Nanobody designs against acylphosphatase

Target, acylphosphatase from Roseibium: MAEERAVHIMVMGRVQGVGYRKWLAKRASSLGLSGWARNLSDGAVEAVLSGPSATVKALLIAAREGPPNALVQEVKVIDEVPLVYGSFEVRETV

Starting nanobody, numbered sequentially along the chain: QVQLVESGGGLVQPGGSLRLSCAASGSVSSFFLVGWYRQAPGEQRESVASMYRDGFINYADSVKGRFTISRDNAKNTVALQMNSLKPEDTAVYYCHALLISGDDVSEYWGQGTQVTVSS

The predicted pose of the binder on its target:
């Protein structure tokens, strides 16, 4: 069985208003990952990615690209967090 | 180990077309992500086109409508059809791939192929 983990991340740059949360949710869902993404009032996108470790790592690499209109300056892993299950969600801005 | 080998680069006039091809060696039949990056002298490497395993395709805004990424699973190749080429498309083009295999993620780059658009 593949090792699983969940990571809490912050995405900085021109990443709001460009479809980043929906793009990330689509990529995560297609990979079978759980978690969530939301916009923060400071302009960042916050997310949790949960699932097989290699798959989480692959999405972290892809997240530096983002959707076509994004300018991602940094994808920062803040912490490892408890596993999350279920569908990947897009959450309300906080 | 997977090797990526690009071909199809060259010199072309503005408005012309080129087709780049990237062949994978080894036993790889599926990539999580495969695509093309380019780098002009003195510039940072930039993504041009990406194709994800689920069929999602990203293009840089500067190439949308002119470039088409495609995949030939029988030949284990990825192609970039470049139409309506402009001088600003001049760069070294690199094939790029991510492979998820069990607990590992592997990242592969080709050696690059030069594309020059000049009259």
């Amino acid at each position: 069985m593949a090792e699983e983990r969940a990571v809490h991340i912050m995405v900085m740059g021109r990443v709001q208003g460009v479809g980043y949360r929906k793009w990330l949710a689509k990529r995560a869902s297609s990979l079978g990952l759980s978690g969530w993404a939301r916009n923060l009032s400071d302009g960042a996108v916050e997310a949790v990615l949960s699932g097989p470790s290699a798959t989480v790592k692959a999405l972290l690499i892809a997240a530096r690209e983002g959707p076509p209109n994004a300018l991602v300056q940094e994808v920062k892993v803040i912490d490892e967090v408890p596993l999350v299950y279920g569908s990947f969600e897009v959450r309300e801005t906080v | 180990q997977v090797q990526l080998v690009e071909s199809g680069g060259g010199l072309v006039q503005p408005g012309g077309s080129l087709r780049l091809s990237c062949a994978a060696s080894g036993s790889v039949s599926s990539f999580f992500l495969v695509g093309w990056y380019r780098q002009a002298p003195g510039e940072q490497r930039e993504s041009v086109a990406s194709m994800y395993r689920d069929g999602f395709i990203n293009y840089a805004d500067s190439v949308k409508g002119r470039f088409t990424i495609s995949r030939d699973n029988a030949k284990n190749t990825v192609a970039l059809q470049m139409n309506s080429l402009k001088p600003e498309d001049t760069a070294v083009y690199y094939c790029h791939a991510l492979l998820i295999s069990g607990d590992d993620v592997s990242e592969y780059w080709g050696q690059g192929t030069q594309v020059t658009v000049s009259s």

Every structure and effect on binding described here is a computed prediction, presumably a reasonable guess, and none is a measurement.

Each design is compared with its parent, the best binder so far. The binder's Y52, in CDR2, packs against target R27 and A62 and hydrogen-bonds to E65. Should Y to W at position 52 go into affinity maturation?

Result: No; it is predicted to undermine binding severely, and it is dropped. No reliable pose emerges. Tryptophan is bulkier and lacks the hydroxyl, so it may fit poorly beside target E65.

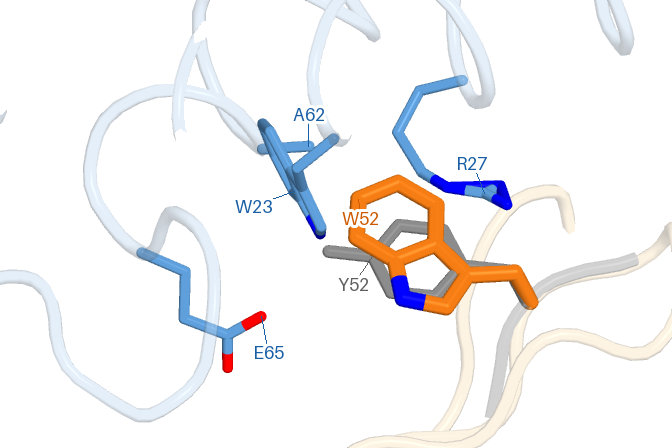
Y to W at position 52, overlaid on the parent's pose near target R27, A62 and E65, with the old side chain gray, the new one orange and the target blue. In every panel, a dashed line is a polar contact in that particular model; some don't hold up in repeat predictions, and the text doesn't count them.

In CDR1, binder F32 rests on target L31, A58 and A62. In CDR2, D54 forms a salt bridge with target R27 and a hydrogen bond with S30. Would the nanobody bind better or worse after F to Y at position 32 together with D to S at position 54?

Result: Far worse, by prediction, so the parent stays. The binder cannot be placed with confidence. Either a hydroxyl in a nonpolar patch or the loss of the charge facing target R27 could be responsible.

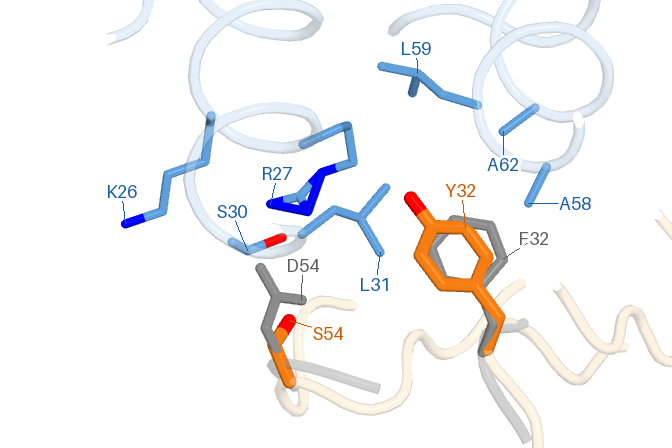
F to Y at position 32 and D to S at position 54, overlaid on the parent's pose near target R27, S30, L31 and A62.

Binder D103, in CDR3, touches target A2. Does D to K at position 103 disrupt association with the target?

Result: No, predicted association is about the same, and the parent is kept. The lysine touches target M1 and A2. Tolerance of a reversed charge suggests that this contact at the target's N-terminus depends little on charge.

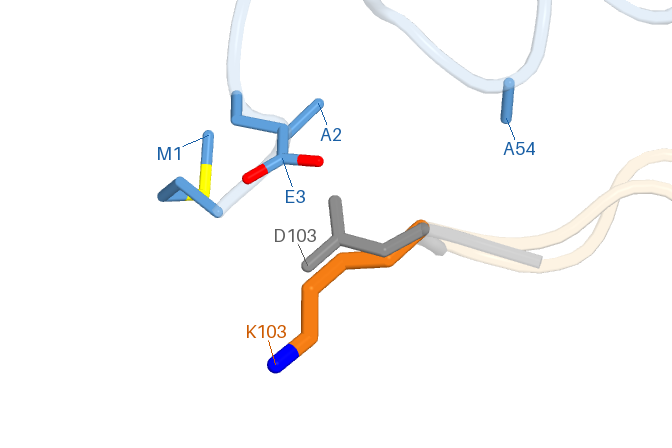
D to K at position 103, beside target M1, A2 and E3.

Binder S50, in CDR2, hydrogen-bonds to target E65, while D54 engages target R27 and S30. Up, down or flat: binding after S to K at position 50 plus D to Y at position 54?

Result: Sharply down in the prediction, and both are discarded. No dependable pose is found. Two small polar residues become large ones, so crowding or the missing salt bridge could be to blame; this design cannot separate them.

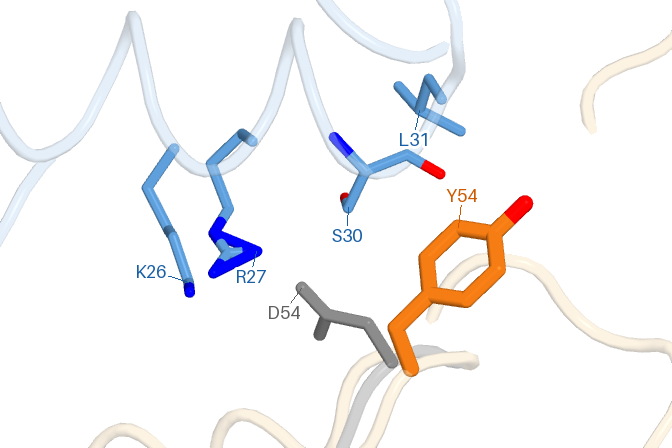
D to Y at position 54, overlaid on the parent's pose near target K26, R27 and S30.

Binder Y59, in CDR2, only grazes target P68, and D103 lies against target A2. Does combining Y to Q at position 59 with D to N at position 103 enhance binding?

Result: Yes, it enhances predicted binding, and this design becomes the parent. Binder Q59 and N103 touch the same residues as their predecessors. The contacts do not explain the gain, and neither replacement can be credited alone.

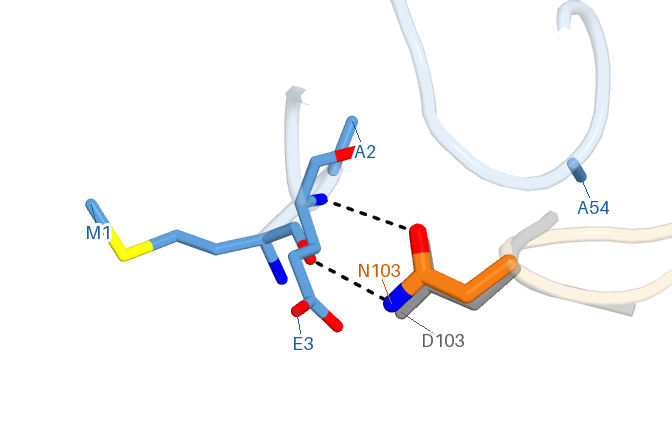
D to N at position 103, beside target M1, A2 and E3.

Binder F56, in CDR2, packs against W23 and R27 on a target helix. True or false: F to Y at position 56 makes the nanobody a weaker binder.

Result: False; it is predicted to be stronger, and Y56 is carried forward. The ring keeps both partners. Elsewhere, binder L33 picks up target A62, and D54 stops packing on target S30. Tyrosine may suit this partly polar surface by adding a hydroxyl to the same flat ring, though no new hydrogen bond appears here.

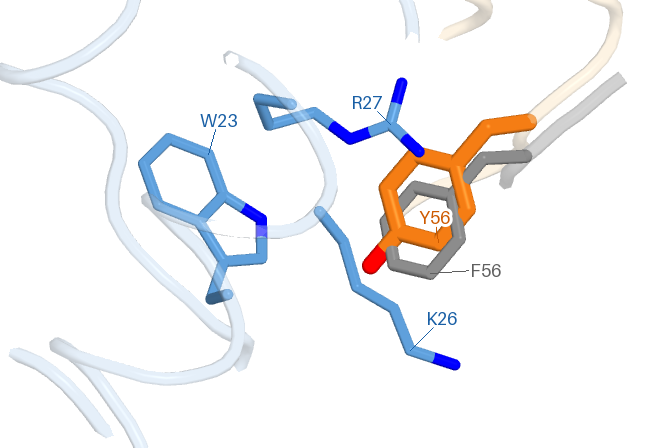
F to Y at position 56, beside target W23, K26 and R27.

In this parent, binder Y52 lies against target R27, A62 and E65, still hydrogen-bonding to E65. Should Y to W at position 52 be taken forward in this background?

Result: No; predicted binding suffers badly, and the parent stands. Again there is no trustworthy pose. The repeat in another background suggests that the site itself cannot accommodate the larger ring.

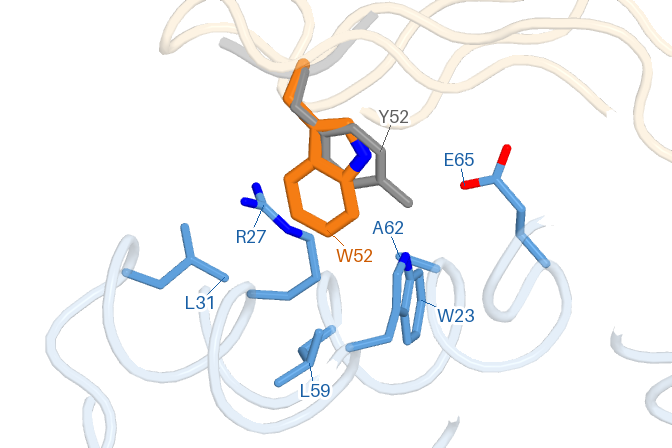
Y to W at position 52, overlaid on the parent's pose near target W23, R27, A62 and E65.

Binder N58, in CDR2, hydrogen-bonds to target E65 and to the backbone of G66. Is binding better or worse after N to I at position 58?

Result: Apparently much worse in the model, so N58 stays. Isoleucine packs against target W23, P67 and P68, but its side chain cannot hydrogen-bond. Binder S50 and Y52 also lose their bonds to target E65, and L33 leaves A62. The asparagine probably helps organize a polar network that nonpolar packing cannot replace.

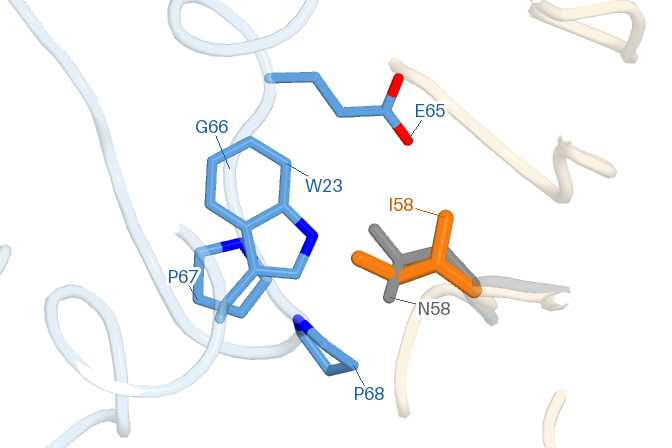
N to I at position 58, beside target W23, E65, G66 and P68.

The ring of binder Y56 sits against target W23 and R27. Does Y to I at position 56 disrupt the association?

Result: Yes, predicted association is badly disrupted, and the replacement is rejected. The pose becomes uncertain. Since phenylalanine and tyrosine both settle here, the site probably wants a flat aromatic face against the target's tryptophan and arginine, which branched isoleucine lacks.

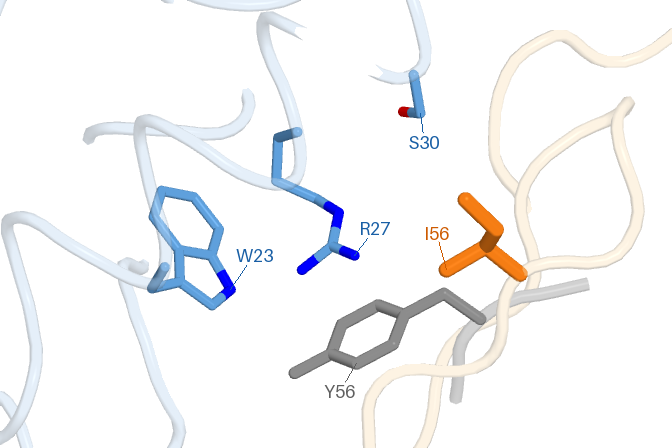
Y to I at position 56, beside target W23, R27 and S30.

Binder E107, in CDR3, packs on target I61 and forms a salt bridge with R64. Does binding go up, go down or stay flat after E to F at position 107?

Result: Down, steeply, according to the prediction; E107 is retained. No convincing complex forms. Phenylalanine might cover target I61, but it cannot balance the charge of R64, which is the likely cost.

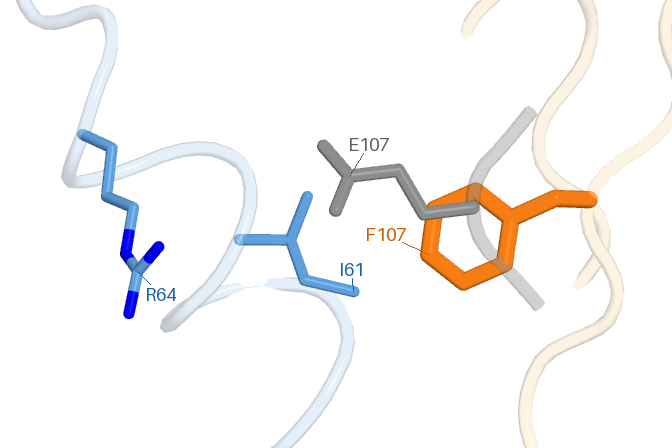
E to F at position 107, beside target I61 and R64.

Binder R53, in CDR2, has no consistent contact with the target. Does R to W at position 53 enhance binding?

Result: Yes, binding is expected to improve, and this is the new parent. The tryptophan packs against target R27, L31, L59 and A62, and hydrogen-bonds to S30 and the R27 backbone. Binder Y52, D54 and N58 also gain packing, on target W23, S30 and P68 respectively. The large ring probably fills a mostly nonpolar hollow between helices that the charged arginine left unused.

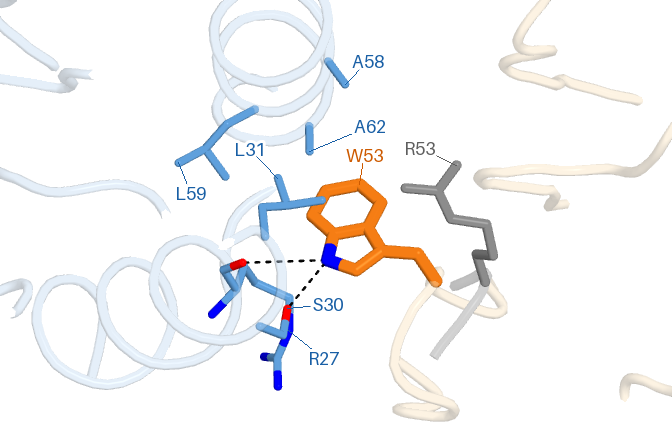
R to W at position 53, beside target R27, S30, L31, L59 and A62.

The hydroxyl of binder S50 hydrogen-bonds to target E65. True or false: S to A at position 50 weakens binding.

Result: True, predicted binding is weaker, and serine stays. Alanine makes no lasting contact, and binder S47 and Y52 lose their hydrogen bonds to target E65 too. The hydroxyl seems to support a whole cluster of donors around that glutamate.

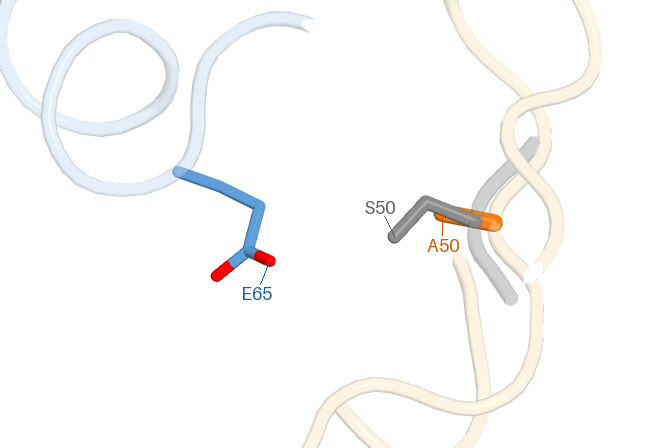
S to A at position 50, beside target E65.

Binder L98, in CDR3, packs against target A58 and I61. Should L to W at position 98 join the affinity-maturation round?

Result: No; it lowers predicted binding and is left out. Tryptophan keeps target I61, which binder V105 now also touches, but loses A58. Binder F32 comes off target L31, and framework residue S47 comes off E65. The extra bulk may push the binder out of its close fit against the helix.

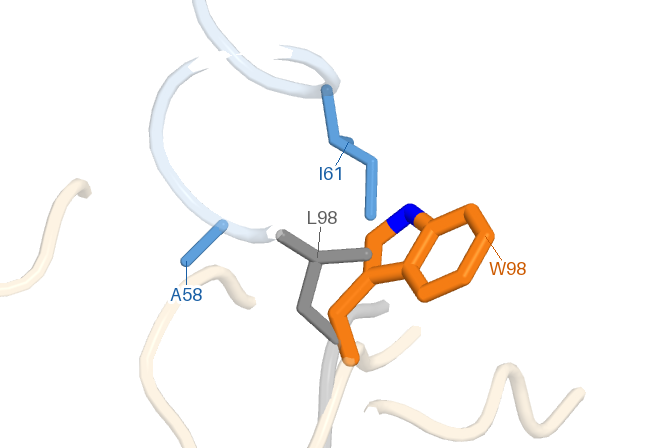
L to W at position 98, beside target A58 and I61.

Binder Y52 now packs against target W23, R27, A62 and E65, and hydrogen-bonds to E65. Would binding be better or worse after Y to H at position 52?

Result: Better, the prediction says, and H52 enters the parent. Histidine keeps only the hydrogen bond to target E65. Binder Y56 gains a hydrogen bond to target W23, and framework Q44 packs on target Q73 and bonds to its backbone. Meanwhile, binder S47 loses its bond to target E65, and W53 loses target L59 and the R27 backbone. A smaller donor may let the binder settle more comfortably, which fits the poor showing of tryptophan here.

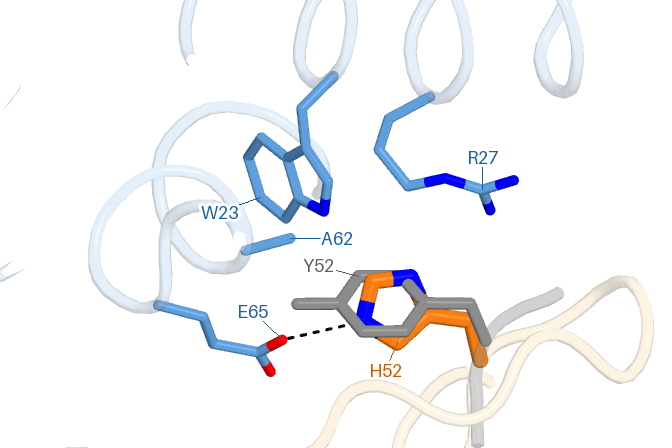
Y to H at position 52, beside target W23, R27, A62 and E65.

Binder L33, in CDR1, touches target A62. Does L to I at position 33 disrupt association?

Result: Yes, modelled association is weakened, so leucine is kept. Isoleucine still touches target A62, but binder W53 loses that contact, while W53 and D54 gain contacts with target S30. Branching nearer the backbone may nudge the tryptophan out of its hollow.

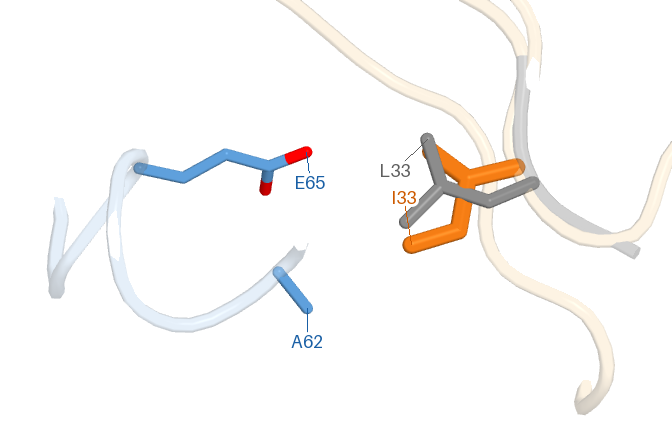
L to I at position 33, beside target A62 and E65.

Binder Y56 hydrogen-bonds to target W23 and packs on R27, while E107 touches target I61 and pairs with R64. Up, down or flat: binding after Y to F at position 56 with E to R at position 107?

Result: Far down, as computed, and the parent is unchanged. Binder F56 packs on target K26 and R27 without the bond to W23, and R107 finds no stable partner. Binder L33 and Q44 lose target A62 and Q73. Both replacements plausibly contribute: phenylalanine was the poorer choice at 56 earlier, and arginine should be repelled by target R64.

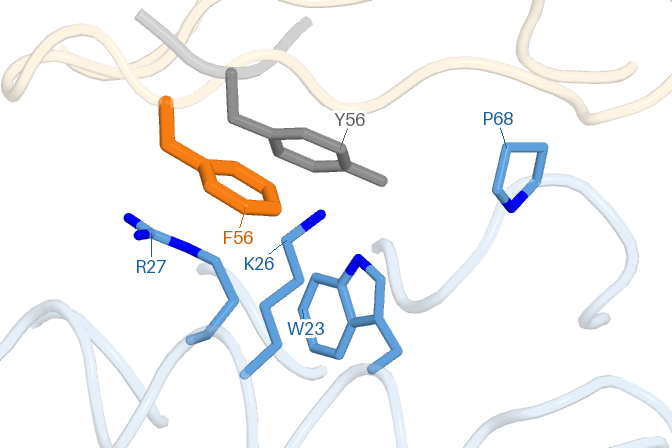
Y to F at position 56, beside target W23, K26 and R27.

Binder S50 still donates a hydrogen bond to target E65. Does S to K at position 50, on its own, enhance binding?

Result: No, it greatly reduces predicted binding and is not kept. Lysine does form a salt bridge with target E65, and binder Y56, I100 and N103 gain contacts with target W23, A58 and E3. However, binder Q44 loses target Q73, and S47 loses E65. The long side chain probably shifts the binder; taken with the alanine result, this suggests a need for a short donor.

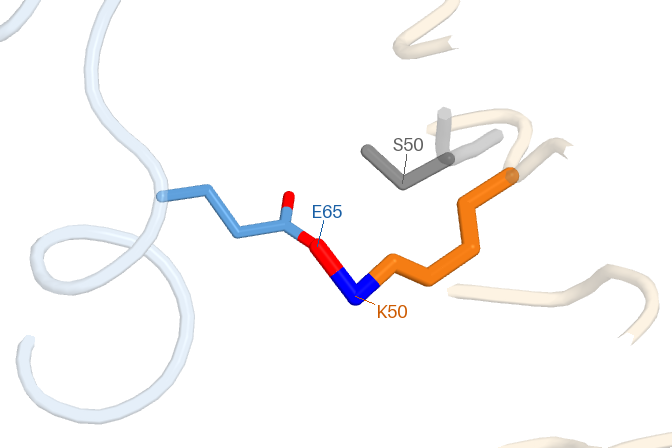
S to K at position 50, beside target E65.

The parent's L33 rests against target A62. True or false: L to Y at position 33 makes a weaker binder.

Result: True, it is predicted to be weaker, and L33 remains. Tyrosine keeps target A62 and adds packing and a hydrogen bond with E65, while binder Q44 loses its bond to the target Q73 backbone. The contacts do not clearly explain the loss, but with isoleucine also worse, leucine's shape may simply fit best.

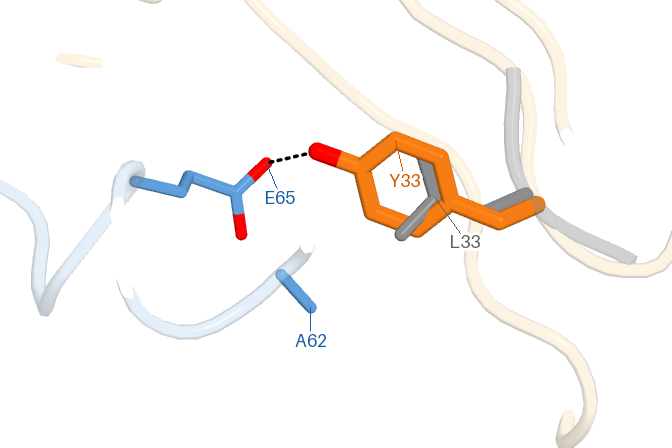
L to Y at position 33, beside target A62 and E65.

The best design overall carries H52, W53, Y56, Q59 and N103, and is predicted to bind far better than the starting nanobody, in a confidently modelled complex.

Its sequence: QVQLVESGGGLVQPGGSLRLSCAASGSVSSFFLVGWYRQAPGEQRESVASMHWDGYINQADSVKGRFTISRDNAKNTVALQMNSLKPEDTAVYYCHALLISGNDVSEYWGQGTQVTVSS

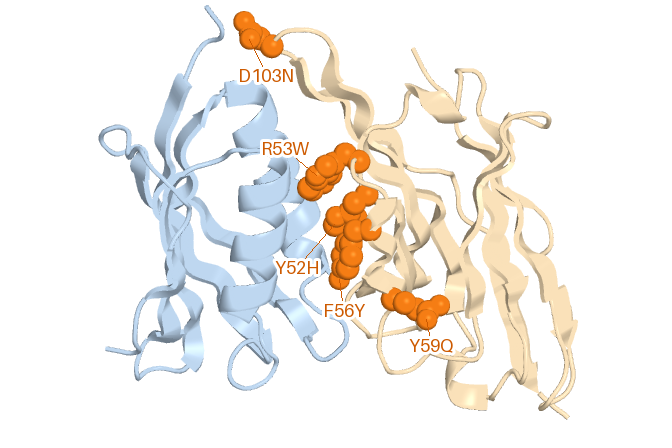
The whole final complex, with the target pale blue, the binder pale orange and side chains that differ from the start as orange spheres.

The predictions favor a binder that surrounds target E65 with compact hydrogen-bond donors: serine at 50, histidine at 52 and asparagine at 58, which also reaches the G66 backbone. For the nonpolar surface of target L31, A58, I61 and A62, they favor tryptophan at binder position 53 and leucines at 33 and 98, alongside the original F32. Target W23 and R27 suit an aromatic ring at binder position 56, preferably tyrosine. Acidic side chains at binder positions 54 and 107 pair with target R27 and R64 and look worth keeping, although 54 was never changed alone. Binder position 103 appears more forgiving.

The predictions argue against extra bulk at binder positions 50, 52 and 98, removing the donors at 50 or 58, reshaping L33, and giving up the ring at 56 or the negative charge at 107. Even a new salt bridge or hydrogen bond is no sure gain when neighboring contacts are disturbed.